# Substitutions in a minibinder against an HTH gntR-type domain-containing protein

The target was an HTH gntR-type domain-containing protein.

Target sequence: MKSNTSQQRPYQEVGAMIRDLIVQTPYRPGERLPPERELAERLNVTRTVVREALIMLEIKGLVEVRRGAGIYVLDSVGDDGIGEADVNHCNDAGPFELLQARQLLESNIAEFAALQATREDIIKMRQALQLEERELASSAPGGSENGDMQFHLAIAEATHNSMLVELFRQSWQWRENNPMWLQLHSHLGDTLYRKEWLVDHKQILAALIKKDARAAKLAMWQHLENVKQRLLEFSNVDDIYFDGYLFESWPLDNVDA

Starting binder sequence: GPRRLTDEEITERALDLIDAARDDRVEPVRDFFRAVLDLLREQLDSGDPDDPEDRADVESNIRFLRDLYADALADIRRRRRAS

In silico complex, binder last:
């Protein structure tokens, strides 16, 4: 009998800890949990892991995230067999864990693609950006992202290494089918952020056209950092008046080359 | 149409622009960009008004090359200050 409990993701462990905190304190339905920053400090984990744990708990109906007001306990926490096993049955990678993996993988893919890209590869990348522009111009907020996928795929293909392409495809499939990602992304109704991502993609393409491997790596790294920071900003459940951890991309713009 | 630049031709122009910028001379880059921009503007002006996707594609090509041109000039300026 093969057990499927051999790997526990960090957000699953933290989610169990938060649920235990709720029960043992106890918190009553409607009461506010400590801010994410405080939970991270208490649990000795990163804020992004706490954020993922809270997304999972929200999906399971244990808490409610009220932007700018905090995290509130729901009626279901104390009523049923909500146990460590229920929290652990979510096997999807957390969205910020996925972004971290993508940042490592895709920044190095872009670096290598700058060394390997052909003219045909550049054509595919540009066509993907045109598709992205058309999707942005024609869609309501939260519209199709086919151009985004095609752009990243074209870069992976420009490495001319089928293993790197397969690793990228797998990571994208995990993103597409991830309920936590879908939950988080469903709150991105604003096309302004997608315009910013298009600008990032243009900077990546410029580096690839110049065959500047270090610039390509950095541009891809920075793009995924911008995505991460925007999703953190949007998903921030702490008081908006005191959130000094929304980081600018300060170090990149201050580096004089 | 036979006047329209294909995706391959647009990509060739982009590569040529980057190659021209490698010599750190602004005038050849500017002259090259102006020549290509004039061709694309002519395509935009002579395009079928009933084909909004074709117009959008030409506008996208203009934006692509303009952004690349701006980036190339910034690189030249940065290299001149460093020397």
């Amino acid at each position: 009998m093969k057990s499927n409990t051999s790997q526990q993701r960090p957000y699953q462990e933290v989610g169990a800890m938060i649920r235990d905190l709720i029960v043992q304190t106890p918190y009553r339905p409607g009461e506010r949990l400590p801010p994410e920053r405080e939970l991270a400090e208490r649990l000795n984990v990163t804020r992004t892991v706490v954020r993922e744990a809270l997304i999972m708990l929200e999906i399971k109906g244990l808490v409610e995230v009220r932007r700018g007001a905090g995290i509130y306990v729901l009626d279901s926490v104390g009523d049923d067999g909500i146990g460590e096993a229920d929290v652990n049955h979510c096997n999807d990678a957390g969205p910020f864990e996925l972004l971290q993996a993508r940042q490592l993988l895709e920044s190095n893919i872009a670096e290598f693609a700058a060394l390997q890209a052909t003219r045909e590869d550049i054509i595919k990348m540009r066509q993907a950006l045109q598709l992205e522009e058309r999707e942005l111009a024609s869609s309501a907020p939260g519209g199709s992202e086919n151009g985004d996928m095609q752009f990243h795929l074209a870069i992976a293909e420009a490495t001319h290494n089928s293993m790197l392409v397969e690793l990228f495809r797998q990571s994208w499939q995990w993103r597409e089918n991830n309920p936590m990602w879908l939950q988080l992304h469903s709150h991105l109704g604003d096309t302004l952020y997608r315009k910013e991502w298009l600008v990032d993609h243009k900077q990546i393409l410029a580096a690839l056209i110049k065959k500047d491997a270090r610039a390509a790596k950095l541009a891809m790294w920075q793009h995924l950092e911008n995505v991460k920071q925007r999703l953190l900003e949007f998903s921030n459940v702490d008081d908006i008046y005191f959130d000094g951890y929304l980081f600018e991309s300060w170090p990149l713009d201050n580096v004089d080359a | 149409g036979p006047r329209r630049l294909t995706d391959e031709e647009i990509t060739e122009r982009a590569l040529d622009l980057i190659d021209a910028a490698r010599d750190d001379r602004v005038e050849p880059v500017r002259d090259f960009f102006r020549a290509v921009l004039d061709l694309l503007r002519e395509q935009l002006d002579s395009g079928d008004p009933d084909d909004p996707e074709d117009r959008a594609d030409v506008e996208s090509n203009i934006r692509f090359l303009r952004d690349l041109y701006a980036d190339a000039l910034a690189d030249i300026r940065r290299r001149r200050r460093a020397s």

All structures, and all judgements of whether a change strengthened, weakened or preserved binding, were computed rather than measured.

Round 1. E12K and I18F were made in helix 1 of the starting binder, the initial template. E12 had formed a salt bridge with target R119, and I18 had rested against target K210. With these substitutions, the binder was predicted to grip the target less well, and the template was retained. F18 touched target I209 and K210, while K12 stayed against R119 without the bridge. Replacing an attraction with like charges may have hurt, although neither substitution was tested alone.

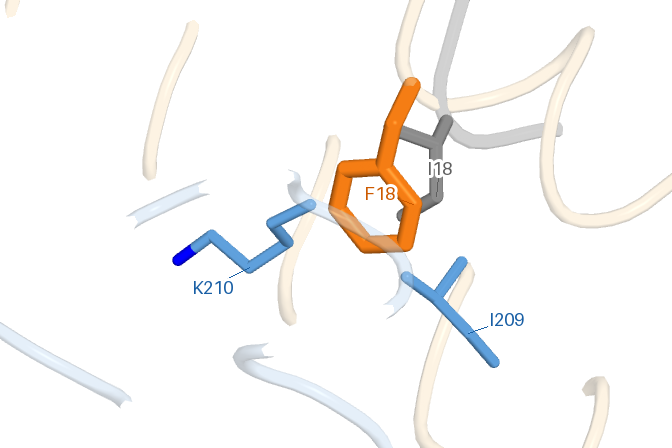
I18F beside target I209 and K210, with the old side chain in gray, the new one in orange and target residues in blue. These views use one predicted model apiece and draw its polar contacts as dashes; the discussion ignores those that don't recur across predictions.

Round 2. I18L was paired with F64M. Binder I18 had contacted target K210, and F64, in helix 3, had lain against target R126, L205 and I209. Compared with the template, the variant showed a large loss of predicted affinity and was discarded. It could not be placed reliably on the target. Flexible methionine may have been a poor replacement for the flat aromatic ring, but I18L could also have contributed.

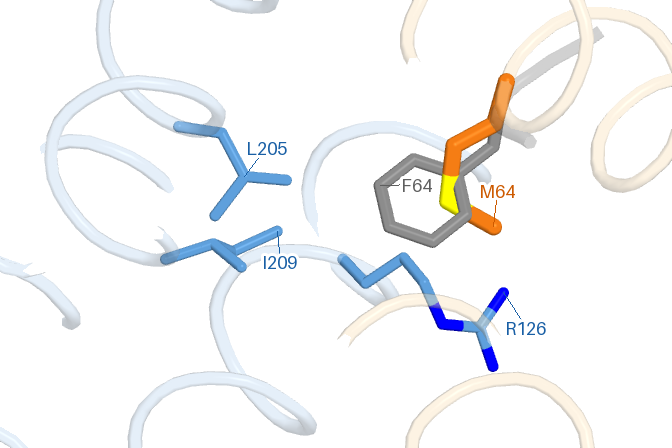
F64M, laid onto the earlier design's pose, with target R126, L205 and I209.

Round 3. I18H altered the binder's contact with target K210, while R78E changed a helix 3 residue with no consistent target partner. Predicted binding went down, and neither was kept. H18 touched target I209 and K210, but binder D7 and I10 lost their contacts with target R126. That loosening along helix 1 may explain the decline.

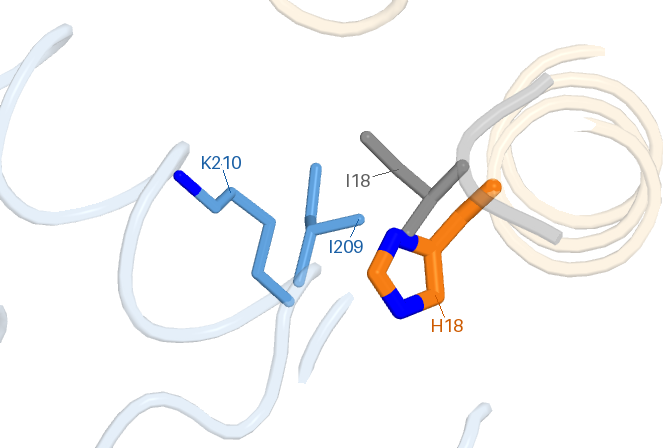
I18H with target I209 and K210.

Round 4. L15I replaced a helix 1 leucine that had leaned on target R119. The modelled grip was about the same, so the template stood. I15 only grazed target R119 and I209, while binder L68 gained contact with I209. A hydrophobic side chain of equal size appeared to be tolerated.

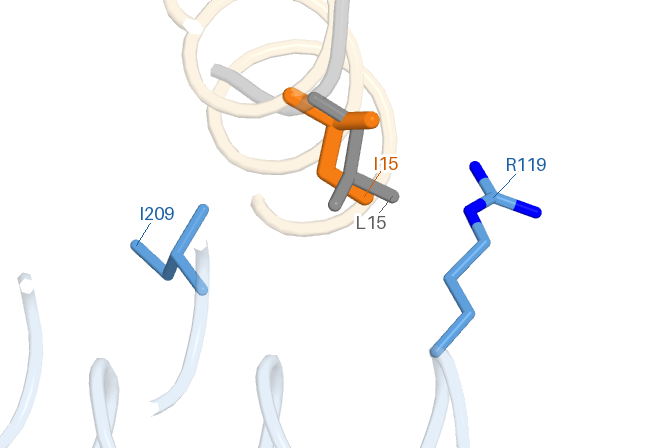
L15I with target R119 and I209.

Round 5. I18Q and D71W changed binder residues that had both engaged target K210, I18 by packing and D71 by a salt bridge from helix 3. Computed affinity fell far below the template's, and the pair was dropped. No dependable bound structure emerged. Tryptophan cannot form the bridge and glutamine is more polar than isoleucine, so either could have weakened the hold on K210.

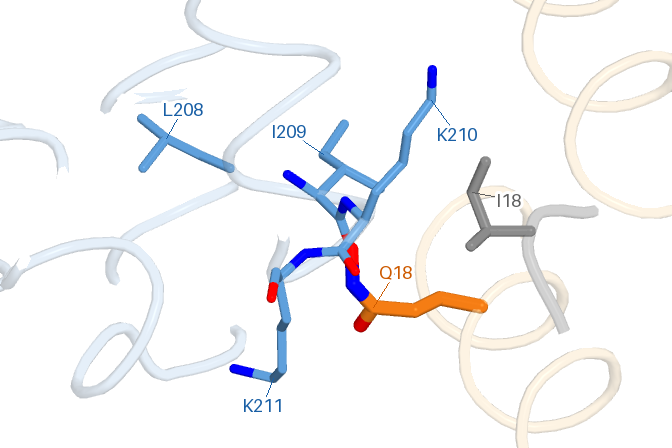
I18Q with target L208, I209, K210 and K211.

Round 6. L15M was combined with R63K. Binder L15 had touched target R119, while R63, in helix 3, had paired with target E133 near the like charge of target K202. Predicted binding dropped sharply, leaving the template unchanged. Both substitutions were chemically conservative, and the modelled complex was too uncertain to explain the loss.

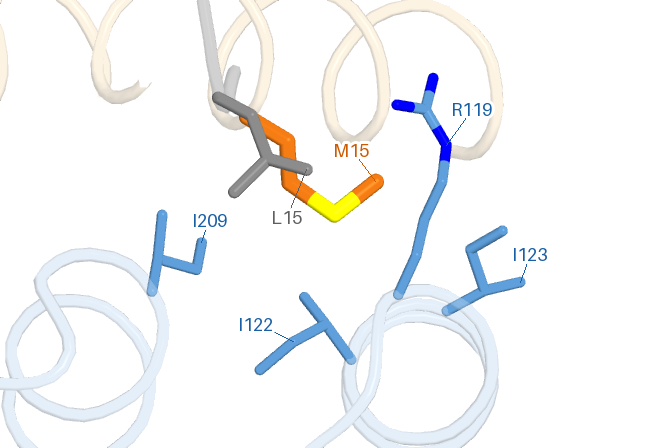
L15M with target R119, I122, I123 and I209.

Round 7. D7S replaced a helix 1 aspartate that had formed a salt bridge with target R126 and had packed against and hydrogen-bonded to target Q127. The binder was predicted to grip better and became the template. S7 hydrogen-bonded to target Q130 instead. Binder T11 and E12 gained packing against target R126 and I123, respectively, although I10 and F64 lost some of theirs. The small, neutral serine may have let helix 1 settle more favorably.

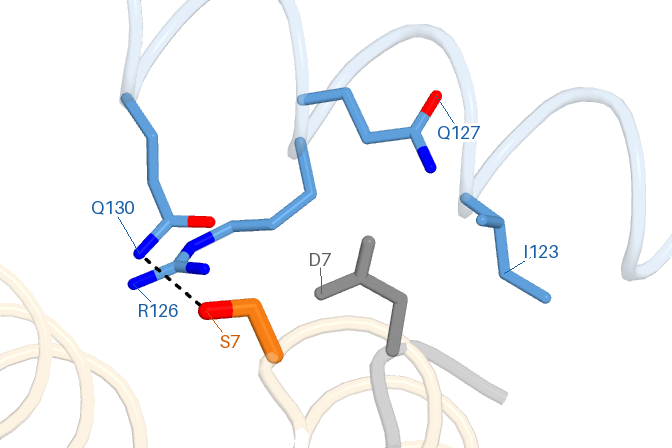
D7S with target I123, R126, Q127 and Q130.

Round 8. L15Y and S60N were applied together. Binder L15 had sat against target R119, I122 and I209, and S60, in helix 3, had hydrogen-bonded to target R126 and E133. The variant showed a large loss of modelled affinity and was set aside. Its position on the target was unresolved. Both replacements were larger, so crowding at either site was plausible.

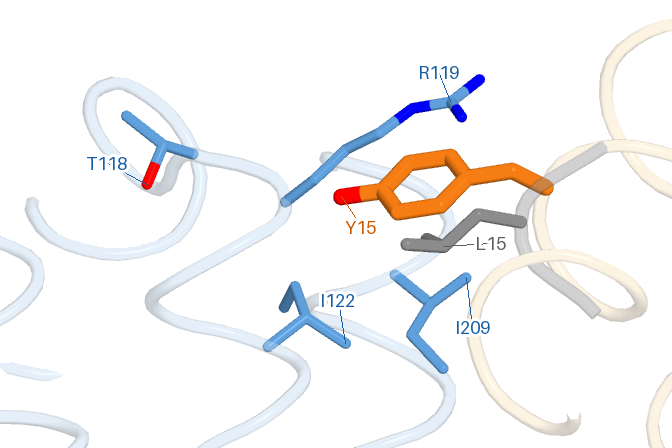
L15Y with target T118, R119, I122 and I209.

Round 9. D57W replaced the helix 3 aspartate that had formed a salt bridge with target R134. Expected binding went down, and D57 was retained. W57 merely brushed target Q130, and binder L15, I18 and E53 each lost packing. The bulky ring apparently offered little in exchange for the charge pair.

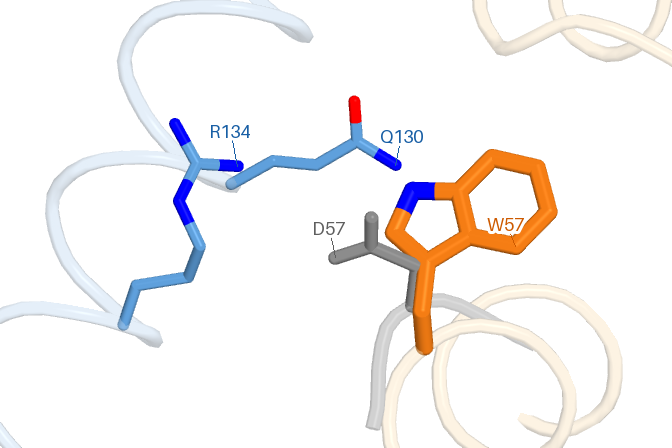
D57W with target Q130 and R134.

Round 10. E8K in helix 1 accompanied A56F in helix 3. E8 had touched target I123, whereas A56 had made no lasting target contact. The predicted grip improved, and both substitutions entered the template. K8 still met I123, and F56 spread across target E133, R134 and A137. Binder S60 gained a hydrogen bond to target Q130, while R63 lost its bridge to target E133. The ring probably covered surface that alanine could not reach, although its effect was not separated from the charge reversal.

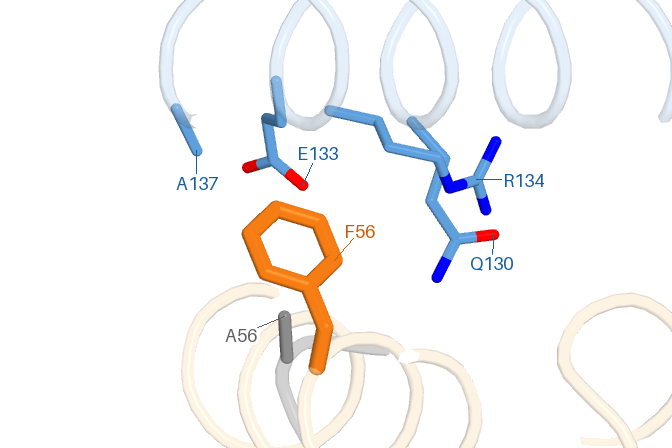
A56F with target Q130, E133, R134 and A137.

Round 11. D75S changed a helix 3 residue that had formed a salt bridge with target K210. Relative to the template, the variant lost computed affinity and was not adopted. S75 scarcely reached the lysine, suggesting that aspartate's charge and length mattered even with binder D71 available to the same partner.

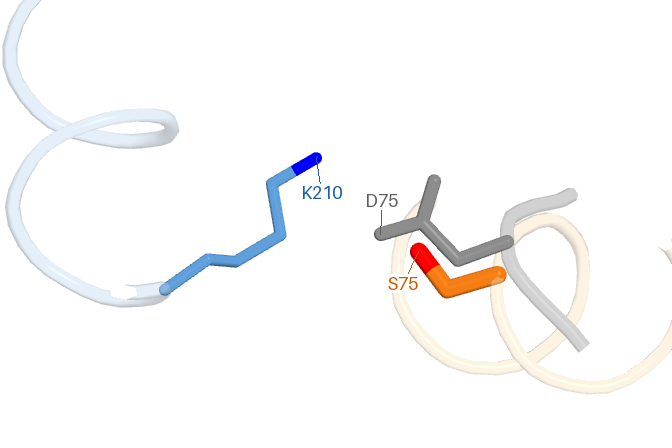
D75S with target K210.

Round 12. L15I and A20L were made in helix 1. L15 had contacted target R119, I122 and I209, while A20 had no regular target partner. Predicted binding went up, and the variant became the template. I15 stayed against R119 and I122, binder F64 regained target L205, and binder D19 lost a bridge to R119. L20 remained outside the interface, and the contacts did not clearly explain the gain. The neutral result for L15I in round 4 hinted at an indirect role for A20L, but the template had since changed.

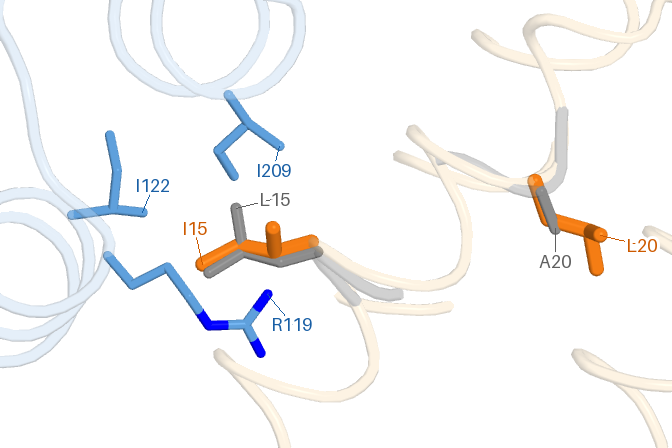
L15I and A20L with target R119, I122 and I209.

Round 13. K8D was paired with L68I. Binder K8 had bridged to target E120 and touched I123, and L68, in helix 3, had rested on target A206 and I209. The binder was modelled to grip about equally well, and neither substitution was carried forward. D8 kept I123 and hydrogen-bonded to target Q127, while I68 retained only A206. The new hydrogen bond may have offset the lost contacts.

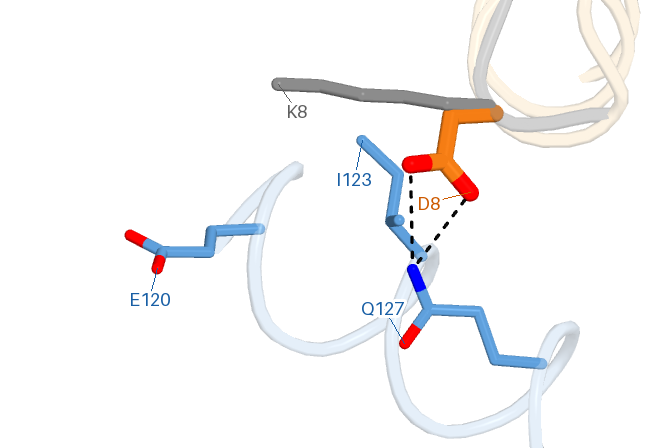
K8D with target E120, I123 and Q127.

Round 14. D16Y replaced a helix 1 aspartate that had formed a salt bridge with target R119. Predicted affinity was essentially unchanged, and the template was kept. Y16 found no stable target contact, while binder R63 recovered its bridge to target E133. Either that compensated, or the D16 bridge had contributed little.

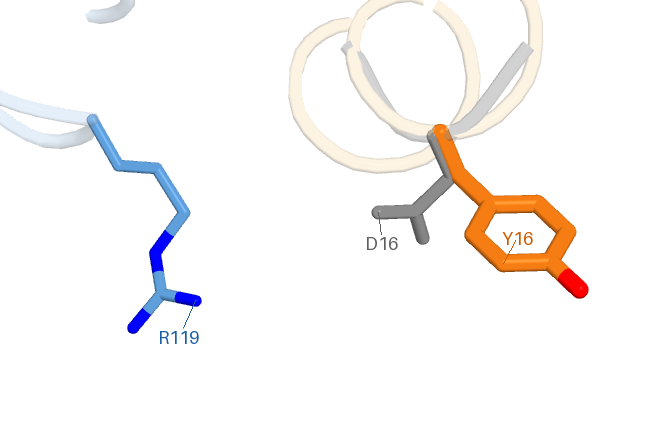
D16Y with target R119.

Round 15. R22I was combined with L68P. Binder R22, in helix 1, had hydrogen-bonded to the backbone of target K210, and L68 had contacted target A206 and I209. Computed binding fell steeply, and the pair was rejected. No trustworthy pose was obtained. Proline may have distorted helix 3, while isoleucine could not supply arginine's side-chain hydrogen bond.

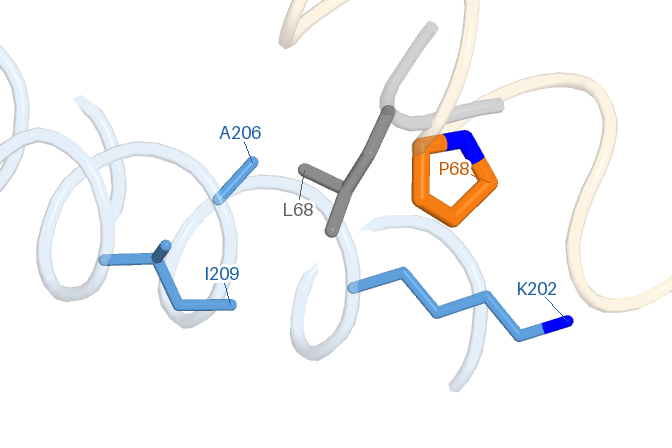
L68P, laid onto the earlier design's pose, with target K202, A206 and I209.

The best design came from round 12 and carried D7S, E8K, L15I, A20L and A56F. It was predicted to bind far better than the starting binder, with a confidently modelled interface.

Final binder sequence: GPRRLTSKEITERAIDLIDLARDDRVEPVRDFFRAVLDLLREQLDSGDPDDPEDRFDVESNIRFLRDLYADALADIRRRRRAS

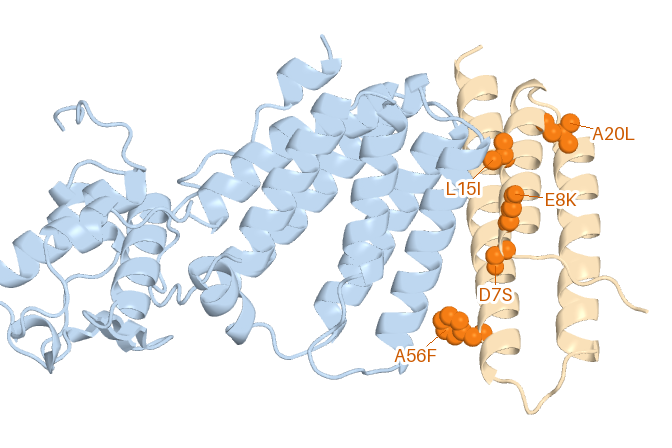
The whole final complex, with the target in pale blue, the binder in pale orange and side chains that differ from the start as orange spheres.

Overall, the predictions favored packing from helices 1 and 3. Binder T11, I15, I18, F64 and L68 together covered target I122, I123, L205, A206 and I209, with branched aliphatic side chains at 15, 18 and 68. An aromatic residue at binder position 56 extended the interface to target A137. Compact polar residues, binder S7, S60 and N61, served the region around target Q130. Acidic side chains suited binder position 57, facing target R134, and position 75 and probably 71, facing target K210. Charge appeared less critical at binder positions 8 and 16.

The predictions argued most directly against removing the binder's acids at 57 and 75. On the weaker evidence of paired substitutions, they also disfavored replacing I18 or F64, enlarging residues 15 or 60, placing lysine at 12, and introducing proline into helix 3.